Mutating an antibody Fv against a bacterial Spo0A homolog

The target is a bacterial Stage 0 sporulation protein A homolog: MENKTVLIVDDDEEIQKLLSVFIKKLGYRAETRTNAIRAKEWLSSNRPILMLIDIMLPDATGIELCQWLNSQEDLKNIPVIHMSALTDEIAQEDSLLSGARDFISKPFDFKILKKKIENLVKEER

The starting Fv, with each chain numbered sequentially: VH: QVQLVQSGAEVKKPGASVKVSCETSGYSLTESLTSWVRQAPGHGLEWMGWINPAFGRTNYAQKLQGRVTMTTDTSTSTAYMELRSLRSDDTAVYYCARSTYDDTYLAYWGQGTLVTVSS VL: DIQMTQSPSSVSASVGDRVTITCRASQGISKKLAWFQHKPGKAPKLLIYAASKLQSGVPSRFSGSGSGTDFTLTISSLQPEDFATYYCQQIKTYPRTFGQGTRLEIK

Modelled complex:
Amino acid sequence: MENKTVLIVDDDEEIQKLLSVFIKKLGYRAETRTNAIRAKEWLSSNRPILMLIDIMLPDATGIELCQWLNSQEDLKNIPVIHMSALTDEIAQEDSLLSGARDFISKPFDFKILKKKIENLVKEER
Amino acid sequence: QVQLVQSGAEVKKPGASVKVSCETSGYSLTESLTSWVRQAPGHGLEWMGWINPAFGRTNYAQKLQGRVTMTTDTSTSTAYMELRSLRSDDTAVYYCARSTYDDTYLAYWGQGTLVTVSS
Amino acid sequence: DIQMTQSPSSVSASVGDRVTITCRASQGISKKLAWFQHKPGKAPKLLIYAASKLQSGVPSRFSGSGSGTDFTLTISSLQPEDFATYYCQQIKTYPRTFGQGTRLEIK
């Protein structure tokens, strides 16, 4: 059994549960972390096929985590989708400047999220 | 075993600065936030801010913005809090604290440092 | 800022009593709340995190409940070492505000 893993970084327990169910229905393994430090720790010995990173984390912004990923040679090609309850253009622009591949607003449209994930997984090939 | 050991009490005059140290052991400073909390005599606990050395990020209480600087020295496993332009109402016991593993709850605390600001 | 209001400000109780302290947030904070015990001359001690989870090494006579805006700390049978000031803290947003404290005194 080889399952590709999606890493979800969000401090909201209900969002983690919701996304985990959704990711598993897409055929991936779901891993969750509540903050940027724990995500960094998991990445020291693991590699996801894709990351969903909330912009608002308790110990850093998701933007800063993505910038750190891009500074690491062996992590910089992991596709990132930023998540935010904010829908303003400034949050979306900051996501793109961080090197993230895409952005999605909360509450999620799961048809849109599925397409974004599928597109980015296809690109990794 | 997690330990946070703070520098000793200080007496300062208004307008001076103070730099409180917090030497840590039993964990790496980059594994968690180091937070600073103070308590003025007769008052409750007040959150001052935190430093996340893993990402080079600080977050300060707005009322202290511009007067406080939090830093770390990972080679000595020591966190620092510097408060400038001291006033008499900065007289307090200052604590450093480490968050829990998976959250930002303050699970481990230093013993406190009394800073007295008086003429 | 989210204001945290504790009730009562102080309570007198005897060893063996059941004590309840409440904490109200000015906005919803989900379960992002901690309770601390603070004795003079000592550092604060984390008792409860995530509103209801007992920190390691804390006696089971302490319990927490609540979600949203209203939270409760309960000591089921008061012991001599429990006389202290108790603080709630929210970690939903910045600044990470504390309640004003509840002083628990021996009757």

All structures and binding outcomes here are computed predictions, and none has been measured in an assay.

The first variant combines VH S32A, VH F55L and VL R96G, and it comes out far behind the starting design in the prediction. It has no reliable pose, so only the old contacts offer clues. VH S32 and VL R96 only graze the target, but VH F55, in CDR-H2, lies against target A36, I37, K40, A60, L65 and W68. Leucine may cover that largely hydrophobic patch less well, though the three mutations can't be separated.

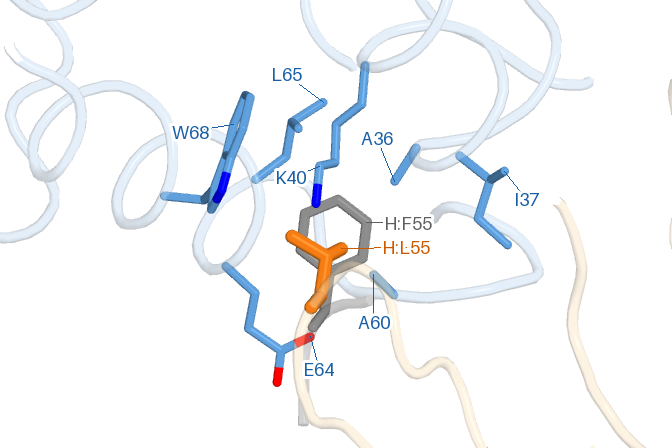
VH F55L near target I37, L65 and W68, with the old side chain gray, the new one orange and target residues blue. Only one of the repeated predictions is pictured each time, with dashes for its possible hydrogen bonds; the text counts only contacts that most of the models share.

With VH R57K, VH D102L and VL R96Q, computed binding drops sharply and the model can't place the Fv with confidence. In the starting design, VH R57 forms a salt bridge with target E64, and the backbone of VH D102 hydrogen bonds to target T34 and N35. Lysine keeps the charge and leucine could keep the backbone bonds, so these contacts don't identify a culprit.

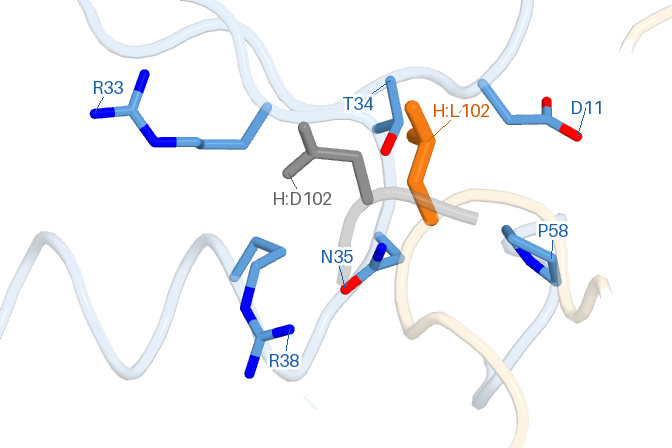
VH D102L, laid onto the earlier pose, near target T34, N35 and R38.

The combination of VH W50E, F55Y and R57L ranks much lower than the start, without a dependable pose. VH W50 rests against target D59, so glutamate there would put one acid beside another. VH Y55 would bring a hydroxyl to the hydrophobic patch, and VH L57 can't pair with target E64. Any of these could contribute.

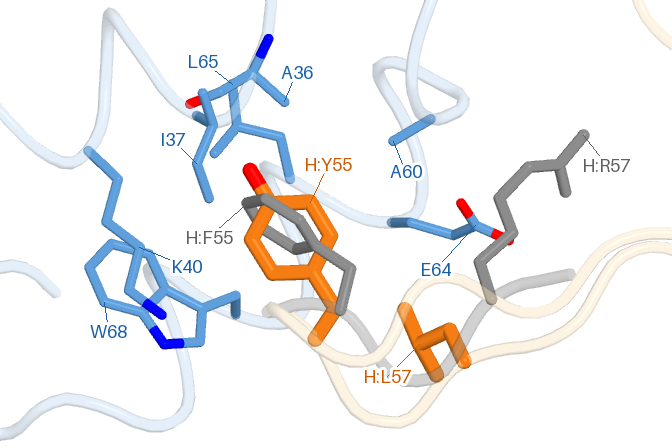
VH F55Y and R57L near target I37, E64 and W68.

A variant carrying VH S32E, Y101R and T104V comes out ahead in the prediction and becomes the current lead. VH S32 only brushed target I37, whereas glutamate forms a salt bridge with target R38. In CDR-H3, VH R101 turns tyrosine's hydrogen bond to target E41 into a salt bridge and keeps the backbone bond to target R38, although it brings the two positive charges close. VH V104 sits against target P58, as threonine did.

Elsewhere, VL K53 gains a salt bridge to target E13 and VL R96 a hydrogen bond to the target P58 backbone. VH F55 and R57 lose touch with target A60, and VH D102 loses its bond to target N35. Better charge pairing plausibly explains the gain, but no single mutation can take the credit.

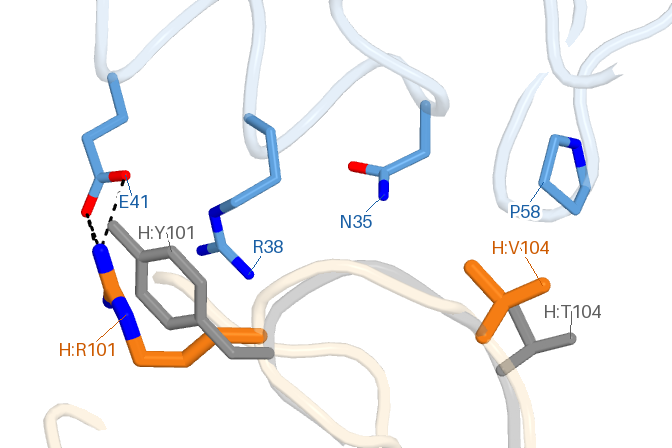
VH Y101R and T104V near target R38, E41 and P58.

VH E31F, in CDR-H1, ranks lower than the current lead. Both residues hydrogen bond to target R38 through their backbone, so the contacts don't explain the drop. An acid may simply suit the surroundings of target R38 and K40 better.

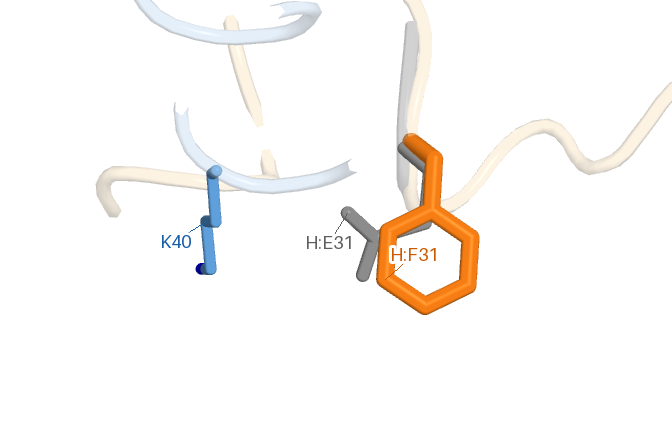
VH E31F near target K40.

Computed binding falls a long way with VH L33I, R101F and D102N, and no convincing pose emerges. Phenylalanine can't keep the salt bridge from VH R101 to target E41, though the start held a pose with tyrosine there. Isoleucine reshapes the side chain touching target D59, and asparagine removes a negative charge from CDR-H3. Their shares of the loss are unknown.

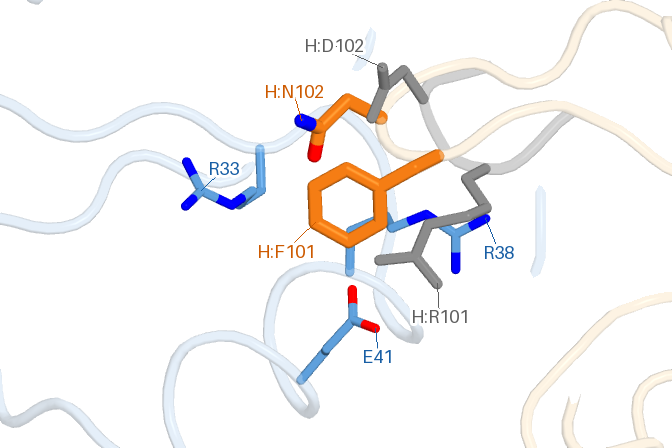
VH R101F and D102N near target R33, R38 and E41.

VH N52F, F55Y and V104F together finish far behind in the prediction, leaving the pose uncertain. VH N52 lies against target I37 and hydrogen bonds to the target D59 backbone, which a phenylalanine side chain can't do. The extra bulk at VH 55 and 104 might also crowd the hydrophobic patch and target P58.

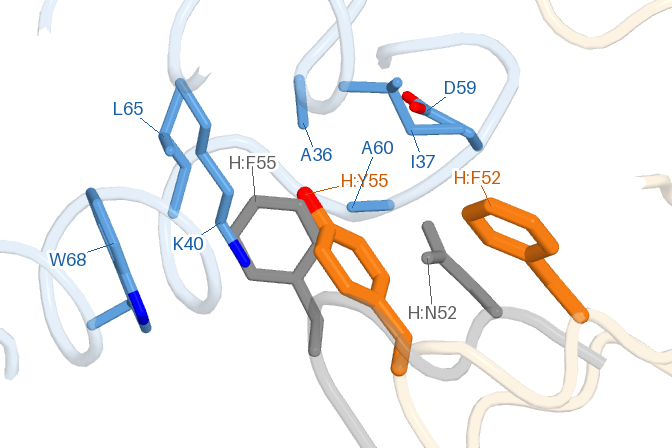
VH F55Y and N52F near target I37, D59 and W68.

The variant with VH E32Q, L33F and N52P ranks far lower and yields no trustworthy pose. Glutamine gives up the salt bridge to target R38, phenylalanine adds bulk beside target D59, and proline removes the amide that bonds to D59's backbone. The damage could be cumulative.

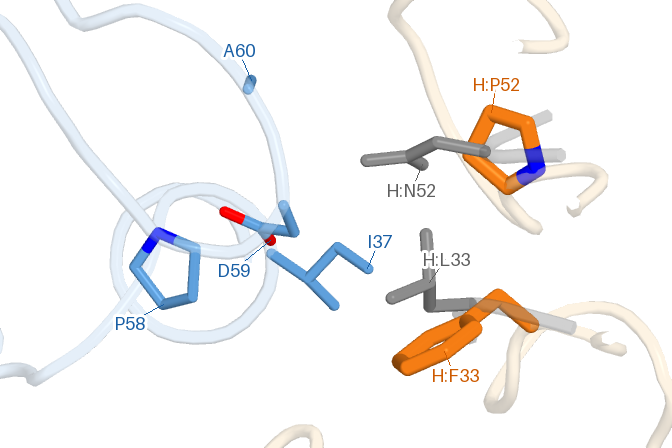
VH L33F and N52P near target I37, P58 and D59.

VH D102P alone sends computed binding steeply down, and the model no longer settles on a pose. In the current lead, this residue hydrogen bonds to target T34 through its backbone. Proline has no backbone NH and restricts the loop's shape, so it probably disrupts that arrangement. The lost charge may matter too, since the leucine and asparagine variants also lack it.

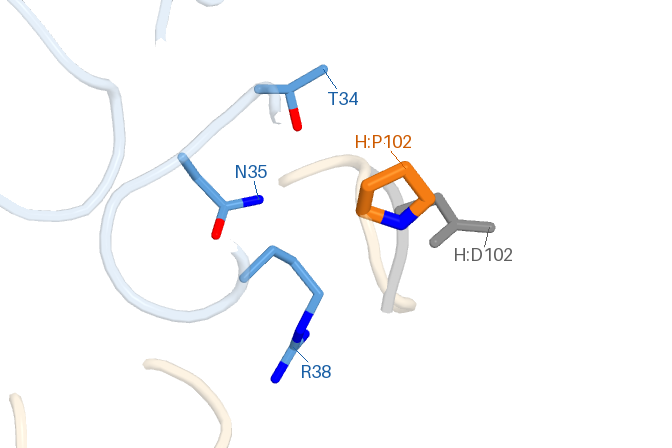
VH D102P, laid onto the earlier pose, near target T34, N35 and R38.

With VH R57F, in CDR-H2, computed binding goes up, and this variant takes over as the current lead. Arginine lay against target E64 and formed a salt bridge with it. Phenylalanine still lies against E64 and also reaches target A60, while VH E31 loses its backbone bond to target R38. Nonpolar contact here seems to be worth more than the ion pair, perhaps because water competes for exposed charges.

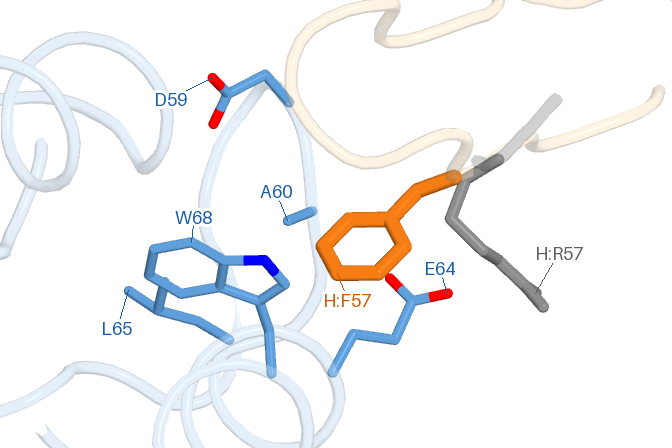
VH R57F near target A60, E64 and L65.

Combining VH N52L with VL K32H and R96W puts the design far behind in the prediction, with no credible pose. Three polar links are at stake: VH N52 bonds to target D59 and its backbone, VL K32 pairs with target D11, and VL R96 bonds to the target P58 backbone. Leucine can't hydrogen bond, histidine is mostly neutral, and tryptophan has a very different shape from arginine. Which matters most is unresolved.

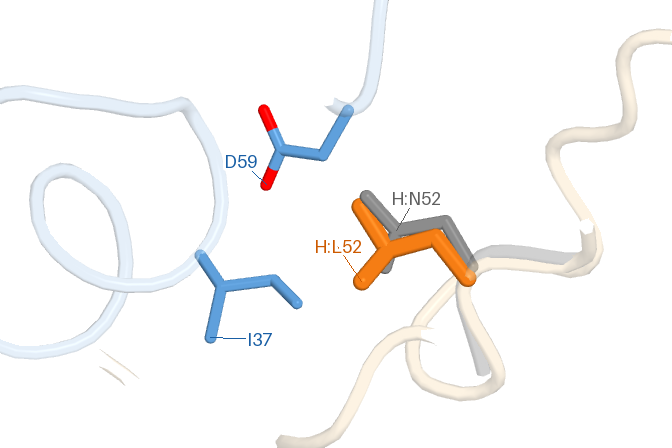
VH N52L, laid onto the earlier pose, near target I37 and D59.

VH F57N ranks below the current lead. Asparagine keeps touching target E64 and adds a hydrogen bond to it, but loses target A60. As with arginine, a polar link to E64 apparently doesn't make up for the missing nonpolar contact.

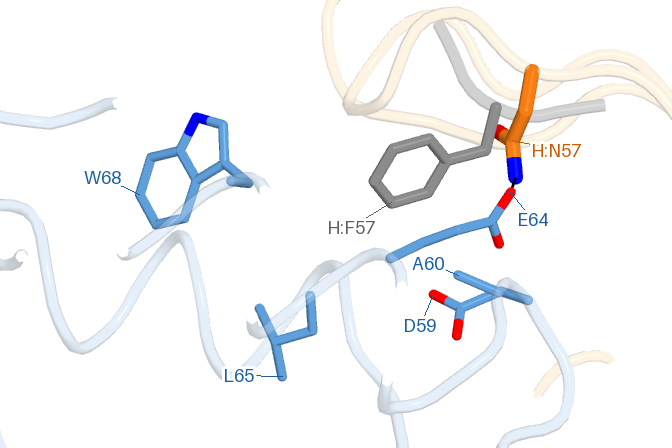
VH F57N near target A60 and E64.

VL T93N, in CDR-L3, comes out about level in the prediction and isn't carried forward. Threonine has no consistent contact and asparagine only skims target M56, which fits a position at the edge of the interface.

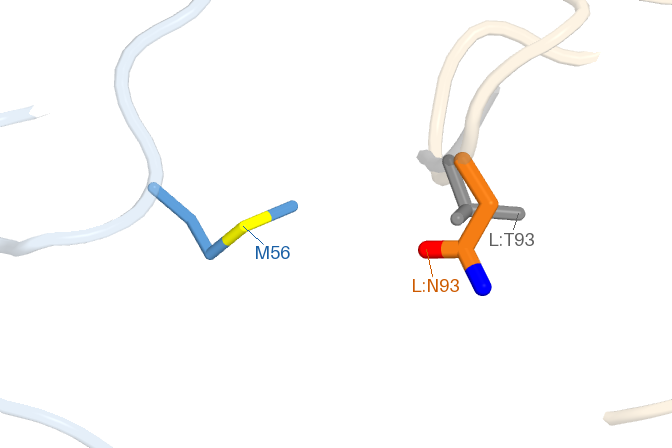
VL T93N near target M56.

VH F57L ranks higher than the current lead and replaces it. Leucine touches target A60 and E64 just as phenylalanine did, so an aromatic ring appears unnecessary. VH E31 regains its backbone bond to target R38, and VH R101 gains one to target N35, suggesting that the smaller side chain lets the Fv seat better. Leucine also appeared here alongside VH W50E and F55Y, so those two now look likelier causes of that variant's loss, although the background differs.

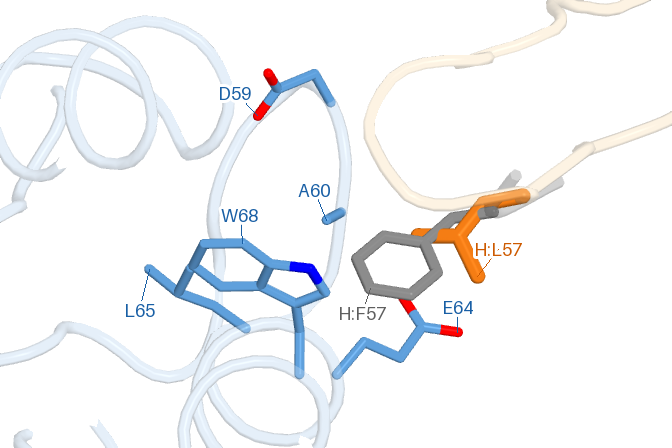
VH F57L near target A60, E64 and L65.

The best design overall carries VH S32E, R57L, Y101R and T104V. It ranks far above the start and has a confidently predicted interface: VH: QVQLVQSGAEVKKPGASVKVSCETSGYSLTEELTSWVRQAPGHGLEWMGWINPAFGLTNYAQKLQGRVTMTTDTSTSTAYMELRSLRSDDTAVYYCARSTRDDVYLAYWGQGTLVTVSS VL: DIQMTQSPSSVSASVGDRVTITCRASQGISKKLAWFQHKPGKAPKLLIYAASKLQSGVPSRFSGSGSGTDFTLTISSLQPEDFATYYCQQIKTYPRTFGQGTRLEIK

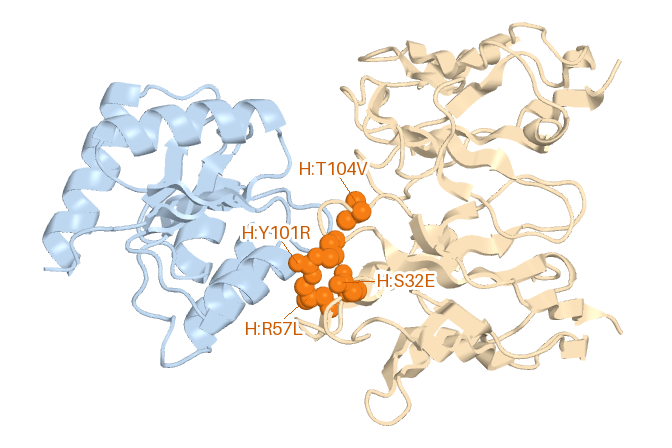
The final complex, with the target pale blue, the binder pale orange and side chains that differ from the start as orange spheres.

For this target, the predictions favor a hydrophobic CDR-H2 contact supported by matched charges. That means phenylalanine at VH 55 over target A36, I37, K40, L65 and W68, and a nonpolar residue at VH 57 against target A60 and E64, with leucine the best tried. The favored charge pairs are VH E32 with target R38, VH R101 with target E41, VL K32 with target D11 and VL K53 with target E13. Around target P58 and D59, the favored design packs VH L33, W50 and V104 and offers backbone partners hydrogen bonds from VH N52 and VL R96. These preferences, apart from VH 57, rest on modelled contacts and combined mutations.

Single mutations give firmer guidance on what to avoid: proline in place of VH D102, whose backbone bonds to target T34, phenylalanine in place of VH E31, and arginine or asparagine at VH 57. Every variant that alters VH N52 or F55 also loses heavily in the prediction, always alongside other mutations, so keeping both is the cautious choice.